# Designing a minibinder for an Oscillibacter helix-turn-helix regulator

A methionine offers its greasy side chain from a helix on our target, a helix-turn-helix transcriptional regulator from Oscillibacter. Around it lies a very different chemistry: small polar serines, positively charged arginines and a lysine.

Target sequence: MSAFSENLKTCRKRLHESQEVVAVHCGMSSMSYRRYESGEREPPLRKLCILADYYGVTLDQLAGRDPLPFGEDE

Starting minibinder, 90 residues: MRVTERDRKTFRKAVEDALEDLKKYYSEEELEKVRRFFMSYADEVIEFMKLEAFARFVELAKKKGGEFGINLLVAAEVYDVASDIFLAAQ

Predicted complex (target, then binder):
């Protein structure tokens, strides 16, 4: 599993939301979102931006170039 | 927004690639119904893809998809996969 896929899951779990809820809020199919989290597919840049905005993180944070903003205490 | 012949060519390829990608999850019969629906409303669906209007696609599928016997969840998944492919080719 890539850092991106792991970071998506971390962000979603922090919100205590199902994959289906995130998909609805981000305007994509739940299958597509599940495949992003599993690493079966990568989203295009457009959807990556939507996910970053939804989770309140930067693209660098989602991609694993920067740490997620939750810190080690979270 | 004007749908061009290039858009239609790109759209047809994107839909075929999406259907192939989803064969491991859905029957050929179900995917064929979705193909027929997409091709019957190609210009509308292309417009939704260009506008990134997933919710408008869902509304079209609710309103018109019954004539084709589609499953709404399957159609939404085909749309989303095809949309990713279509937009990447723009």
């Amino acid at each position: 599993m890539s850092a991106f896929s792991e970071n998506l899951k971390t962000c979603r779990k922090r919100l205590h939301e199902s994959q289906e809820v995130v998909a609805v809020h981000c305007g994509m199919s739940s299958m597509s979102y599940r495949r992003y989290e599993s690493g079966e597919r990568e989203p295009p840049l457009r959807k990556l931006c939507i996910l970053a905005d939804y989770y309140g993180v930067t693209l660098d944070q989602l991609a694993g170039r920067d740490p997620l903003p939750f810190g080690e205490d979270e | 927004m004007r749908v061009t012949e290039r858009d239609r060519k790109t759209f047809r390829k994107a839909v075929e690639d999406a259907l192939e990608d989803l064969k491991k999850y859905y029957s050929e019969e179900e995917l064929e119904k979705v193909r027929r629906f997409f091709m019957s409303y190609a210009d509308e669906v292309i417009e939704f893809m260009k506008l990134e209007a997933f919710a408008r696609f869902v509304e079209l599928a609710k309103k018109k998809g019954g004539e084709f016997g589609i499953n709404l969840l399957v159609a939404a998944e085909v749309y989303d996969v095809a949309s990713d492919i279509f937009l990447a080719a723009q």

All structures and binding effects here were computed from a model's assessment of the interface, not measured.

In the starting design, binder helix 4 laid E77 against that methionine, M31, while D80 and D84 formed salt bridges with target K47, and D84 also reached target R41 and R46. Binder D21 and Y25 on helix 1, E52 in a loop and F54 on helix 3 completed the interface. Each round made one or more replacements in the template, meaning the best design so far, and was compared with it.

## Round 1: E to K at position 28, E to Q at 52, I to Y at 85

This combination was predicted to bind worse, and it could not be placed reliably on the target. Binder E52 had formed a salt bridge with target R46, which neutral glutamine cannot reproduce. That may explain the loss, but positions 28 and 85, on helices 2 and 4, could have contributed despite having had no steady target contact.

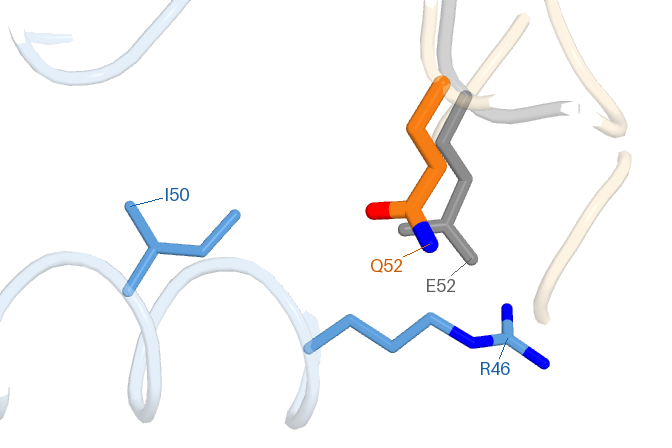
E to Q at position 52 near target R46 and I50, with the old side chain gray, the new one orange and target residues blue. In every panel, a dashed line is a polar contact in that particular model; the text follows the consensus of the predictions, so the two can differ.

## Round 2: D to E at position 21

Predicted affinity increased greatly with glutamate at this helix 1 position. Binder D21 had paired with target R35, whereas E21 formed its salt bridge with target R41. Glutamate carries the same charge one methylene farther out, and that reach may have suited the spacing of the arginines better. This variant became the template.

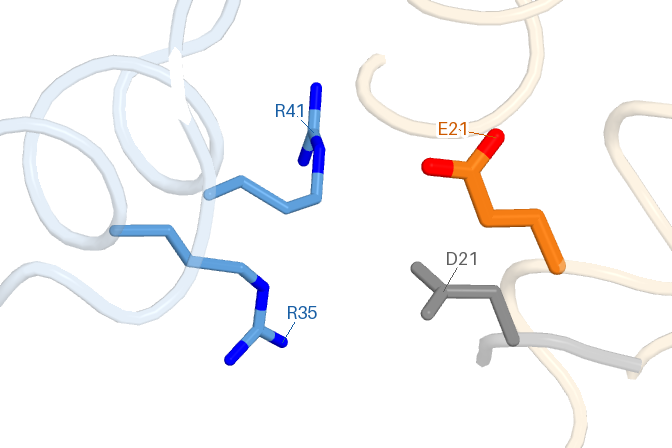
D to E at position 21, with target R35 and R41.

## Round 3: Y to Q at position 25, F to M at 54, L to W at 87

Together, these replacements made a far poorer predicted binder. Binder Q25 still lay against target R35 and added a hydrogen bond to it, while W87 on helix 4 rested on target R46, which leucine had only grazed. Binder M54 kept phenylalanine's contacts with target M28 and S29 but lost G27. Giving up the rings at 25 and 54 may have outweighed the new contacts, though no single replacement can be blamed.

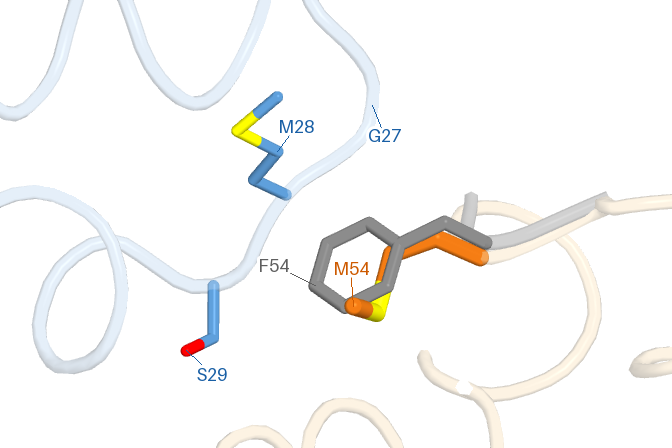
F to M at position 54, beside target G27, M28 and S29.

## Round 4: D to S at position 80

Serine here was computed to be strongly unfavorable. Binder D80 had nestled against target M28 and S29, hydrogen-bonded to S32 and the S29 backbone, and formed a salt bridge with K47. Serine kept the S29 bond and reached K47 through its own backbone, but lost the charge pairing, the packing and the S32 bond. New contacts elsewhere, including a salt bridge from binder K24 to target E40, apparently could not compensate.

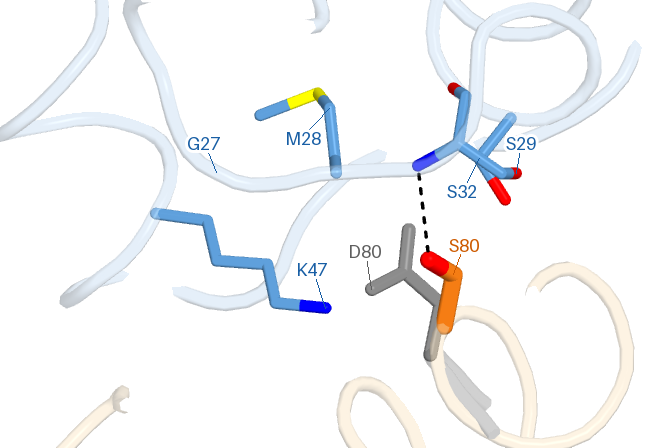
D to S at position 80, among target M28, S29, S32 and K47.

## Round 5: Y to I at position 25

The isoleucine variant was far inferior by the score. Binder Y25 had lain against target R35, but I25 scarcely reached it, and neighboring binder Y26 lost its hydrogen bond to the same arginine. A broad aromatic ring probably supports arginine better than a short, branched side chain does.

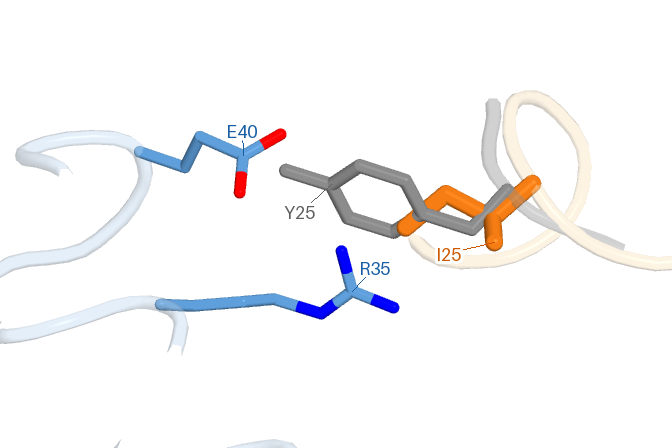
Y to I at position 25, with target R35 and E40.

## Round 6: D to Y at position 80

With tyrosine at this position, predicted affinity decreased sharply, and no trustworthy arrangement of the complex emerged. The bulky, neutral ring probably fitted poorly where aspartate had tucked against target S29 and S32, and it offered no charge for K47.

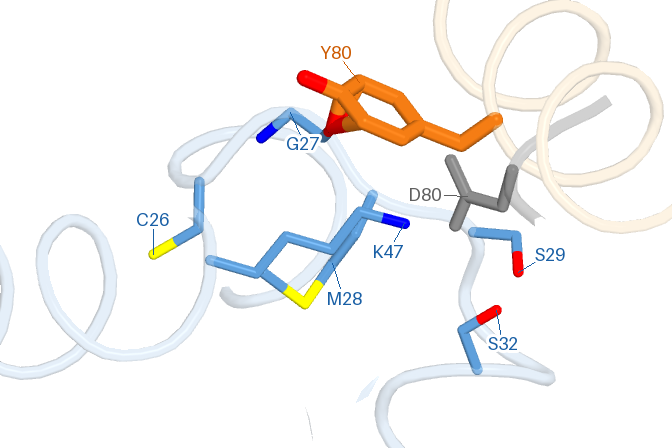
D to Y at position 80, near target M28, S29, S32 and K47.

## Round 7: E to Y at position 77

This helix 4 variant was predicted to bind much worse. Binder E77 had leaned on target M31 and R35 while forming salt bridges with R35 and R41. Tyrosine preserved the packing and extended it to target S32, but the salt bridges disappeared, as did the bond from binder Y26 to R35. Charge seemed to matter more here than added surface.

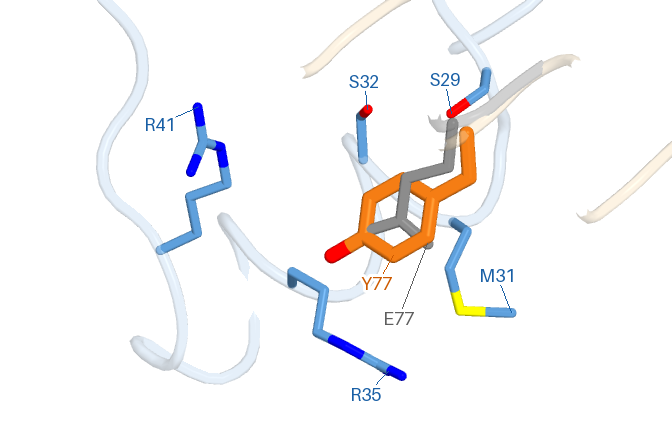
E to Y at position 77, with target M31, S32, R35 and R41.

## Round 8: D to M at position 80

Methionine gave a far poorer predicted binder, whose position on the target was uncertain. Although flexible, methionine cannot reproduce aspartate's bonds to the target serines or its attraction to K47, which suggests that an adaptable shape was not enough.

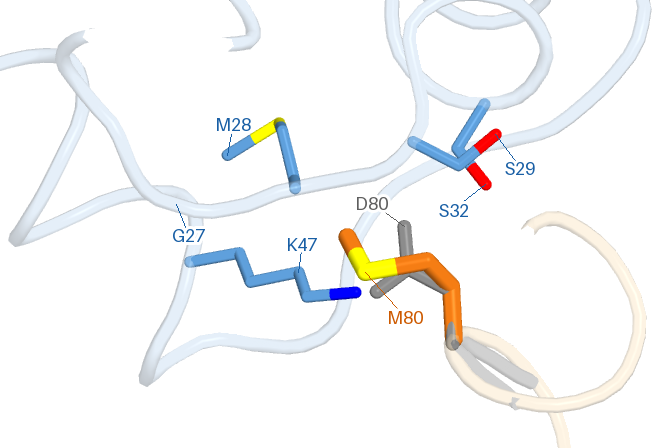
D to M at position 80, overlaid on the template's pose near target S29, S32 and K47.

## Round 9: F to L at position 38

Leucine at this helix 2 position was computed to be favorable. Neither the old nor the new side chain made steady contact with the target, so the contacts do not explain the gain. A smaller hydrophobic residue may have eased the binder's own packing. L38 joined E21 in the template.

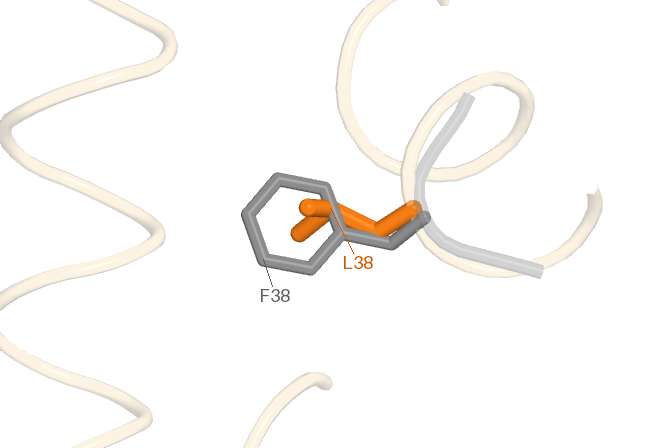
F to L at position 38, with no target residue close enough to draw.

## Round 10: E to K at position 52, E to G at 77, D to F at 80

Predicted affinity decreased steeply for this trio, and the model found no dependable binding geometry. The replaced acids had paired with target R46, R35 and K47, respectively. Reversing one charge and erasing the others probably spoiled the match to this positive surface, though their individual costs cannot be separated.

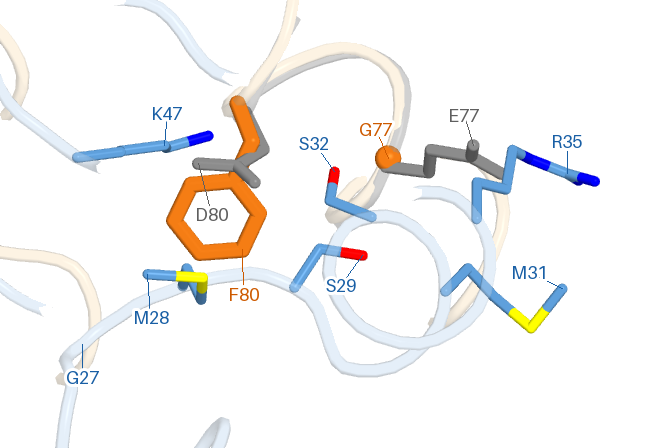
D to F at position 80 and E to G at 77, overlaid on the template's pose near target M31, S32, R35 and K47.

## Round 11: D to L at position 80

By the score, leucine was far inferior to aspartate, and the complex could not be modelled with confidence. Leucine branches at the same carbon as aspartate but ends in methyl groups instead of oxygens. The likely problem was therefore the loss of polar bonds to target S29, S32 and K47.

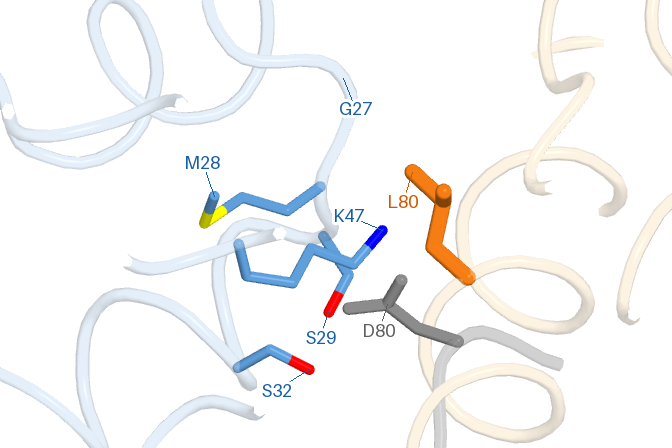
D to L at position 80, beside target M28, S29, S32 and K47.

## Round 12: E to Q at position 52, E to I at 77, L to S at 87

This set was computed to be highly unfavorable and left the binder's placement unresolved. In the template, E52 and E77 had formed salt bridges with target R46 and R35, and L87 had rested against R46. Removing both charges while shrinking the leucine plausibly weakened the hold on both arginines.

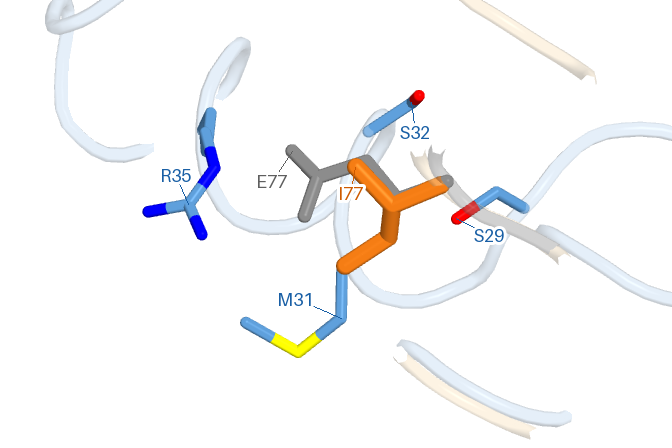
E to I at position 77, overlaid on the template's pose near target M31, S32 and R35.

## Round 13: F to N at position 54

With asparagine on helix 3, the design was predicted to bind far worse and had no reliable docked structure. Binder F54 had covered the target loop at G27, M28 and S29. A flat ring can lie closely against such a stretch, particularly at glycine, and a small polar amide probably could not supply that surface.

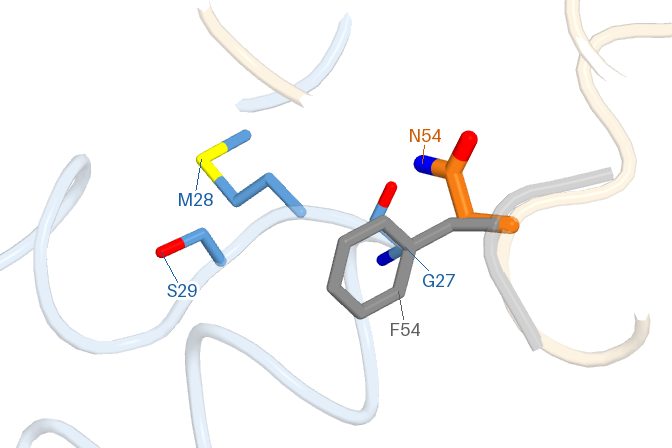
F to N at position 54, overlaid on the template's pose beside target G27, M28 and S29.

## Round 14: E to S at position 21, Y to R at 26, E to R at 77

The result was a much poorer predicted binder with no convincing fit to the target. Binder E21 had paired with target R41, while loop residue Y26 and helix residue E77 had both engaged target R35. Taking acids away and adding arginines may have turned attraction into repulsion.

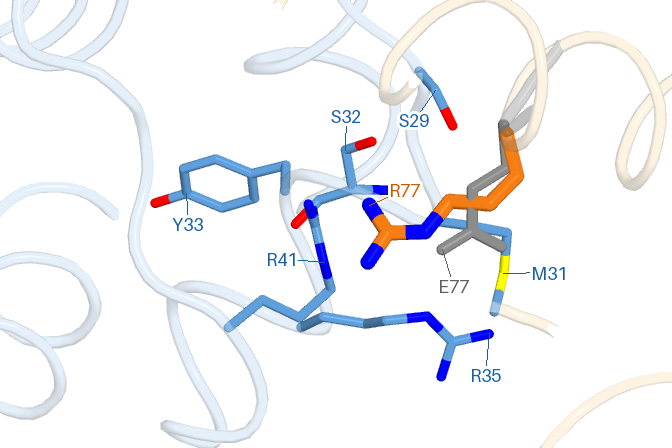
E to R at position 77, overlaid on the template's pose near target M31, R35 and R41.

## Round 15: D to L at position 17, Y to H at 41, E to R at 47

Predicted affinity increased with these replacements. Binder position 17 lies on helix 1, and binder positions 41 and 47 on helix 2. None touched the target steadily before or after, so direct contacts offer no explanation. An effect on the binder's own fold is possible, but no replacement can be credited alone. All three entered the template.

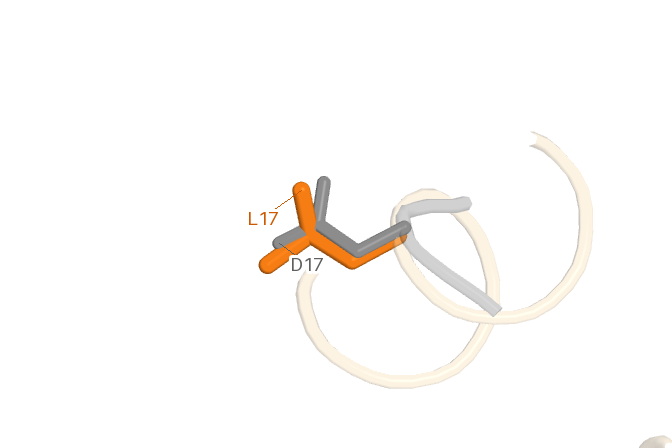
D to L at position 17, with no target residue near enough to show.

## Round 16: E to R at position 77

On its own, this charge reversal was computed to be very unfavorable, and the binding orientation became uncertain. Binder E77 had lain against target M31 and formed a salt bridge with R35. Arginine would bring like charges together there, supporting the inference from tyrosine that this position prefers an acid.

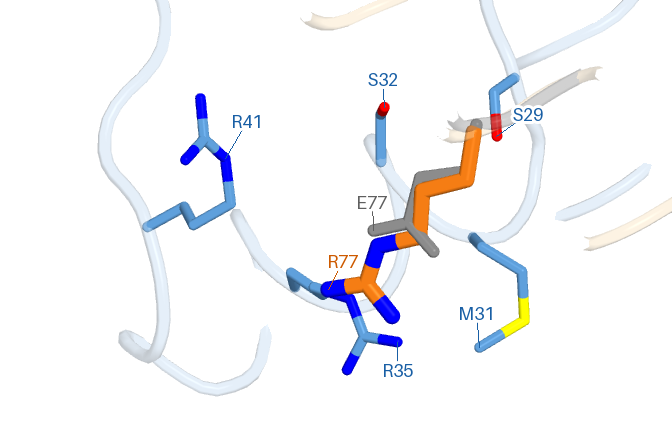
E to R at position 77, laid onto the template's pose with target M31, S32, R35 and R41.

## Round 17: D to Q at position 84

The glutamine variant was predicted to bind much worse. On helix 4, D84 had sat against target P44 and K47 and formed salt bridges with R46 and K47. Glutamine retained only the P44 contact. Elsewhere, binder Y25 lost a hydrogen bond to target E40, and binder D80 lost its packing against M28. Removing the charge may have loosened the wider interface.

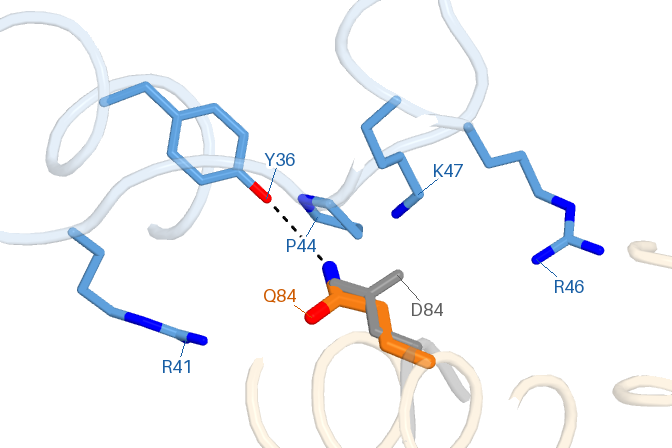
D to Q at position 84, with target P44, R46 and K47.

## Round 18: Y to F at position 25, A to G at 76, D to I at 84

This design was far inferior by the score. Binder F25 still lay against target R35 and E40 but lacked the hydroxyl to bond with E40. Position 76 on helix 4 only brushed target S29 either way. Binder I84 kept contact with target P44 and K47 without the salt bridges, and packing was lost between binder D80 and target M28 and between binder L87 and target R46. Round 17 makes the missing acid a plausible cause, though the other replacements may have contributed.

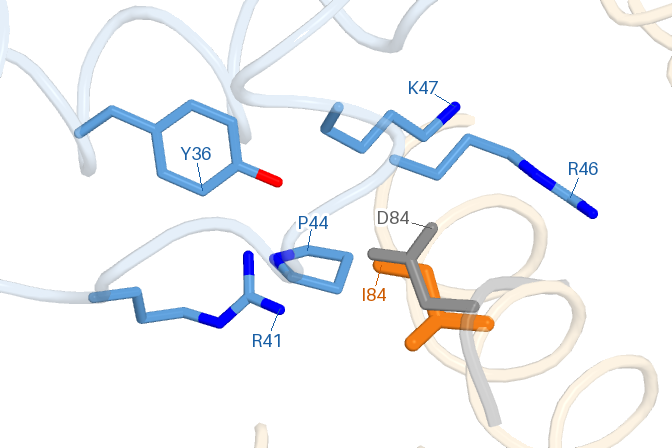
D to I at position 84, among target Y36, R41, P44, R46 and K47.

## The best design

The template from round 15 ranked highest and was predicted to bind far better than the start, with a confidently modelled interface. It carried the replacements L17, E21, L38, H41 and R47.

Final sequence: MRVTERDRKTFRKAVELALEELKKYYSEEELEKVRRFLMSHADEVIRFMKLEAFARFVELAKKKGGEFGINLLVAAEVYDVASDIFLAAQ

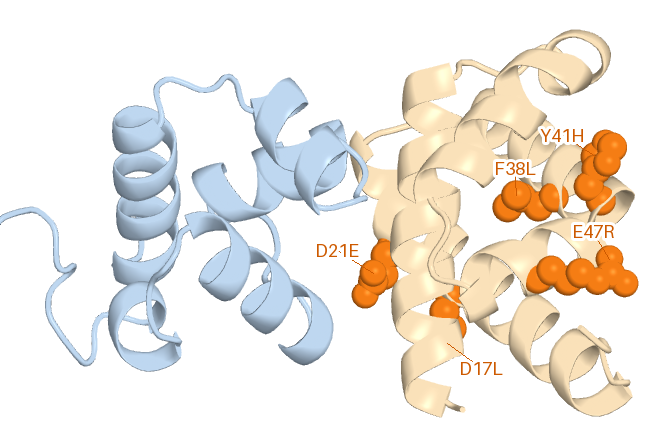
The final complex, with the target pale blue, the binder pale orange and side chains that differ from the start as orange spheres.

## What this target wants from a binder

Above all, the predictions favored acids placed against the target's positive side chains. On binder helix 4, that meant E77 for target R35, D80 for K47 and the nearby serines, and D84 for R46 and K47. Small polar, aliphatic and aromatic alternatives at position 80 all fared far worse. At binder position 21, glutamate reaching target R41 was strongly preferred to aspartate. Binder E52 and L87 gave target R46 an acid and a hydrophobic neighbor, although neither was varied alone.

Aromatic rings were favored alongside the acids: binder F54 over the target's G27 to S29 loop, and binder Y25 against target R35 and E40, with binder Y26 adding a hydrogen bond to R35. Replacements away from the interface also improved predicted binding, for reasons the contacts did not reveal.

The predictions argue against neutralizing or reversing the interface acids, trading their salt bridges for extra packing, or exchanging the rings at positions 25 and 54 for smaller, nonaromatic side chains.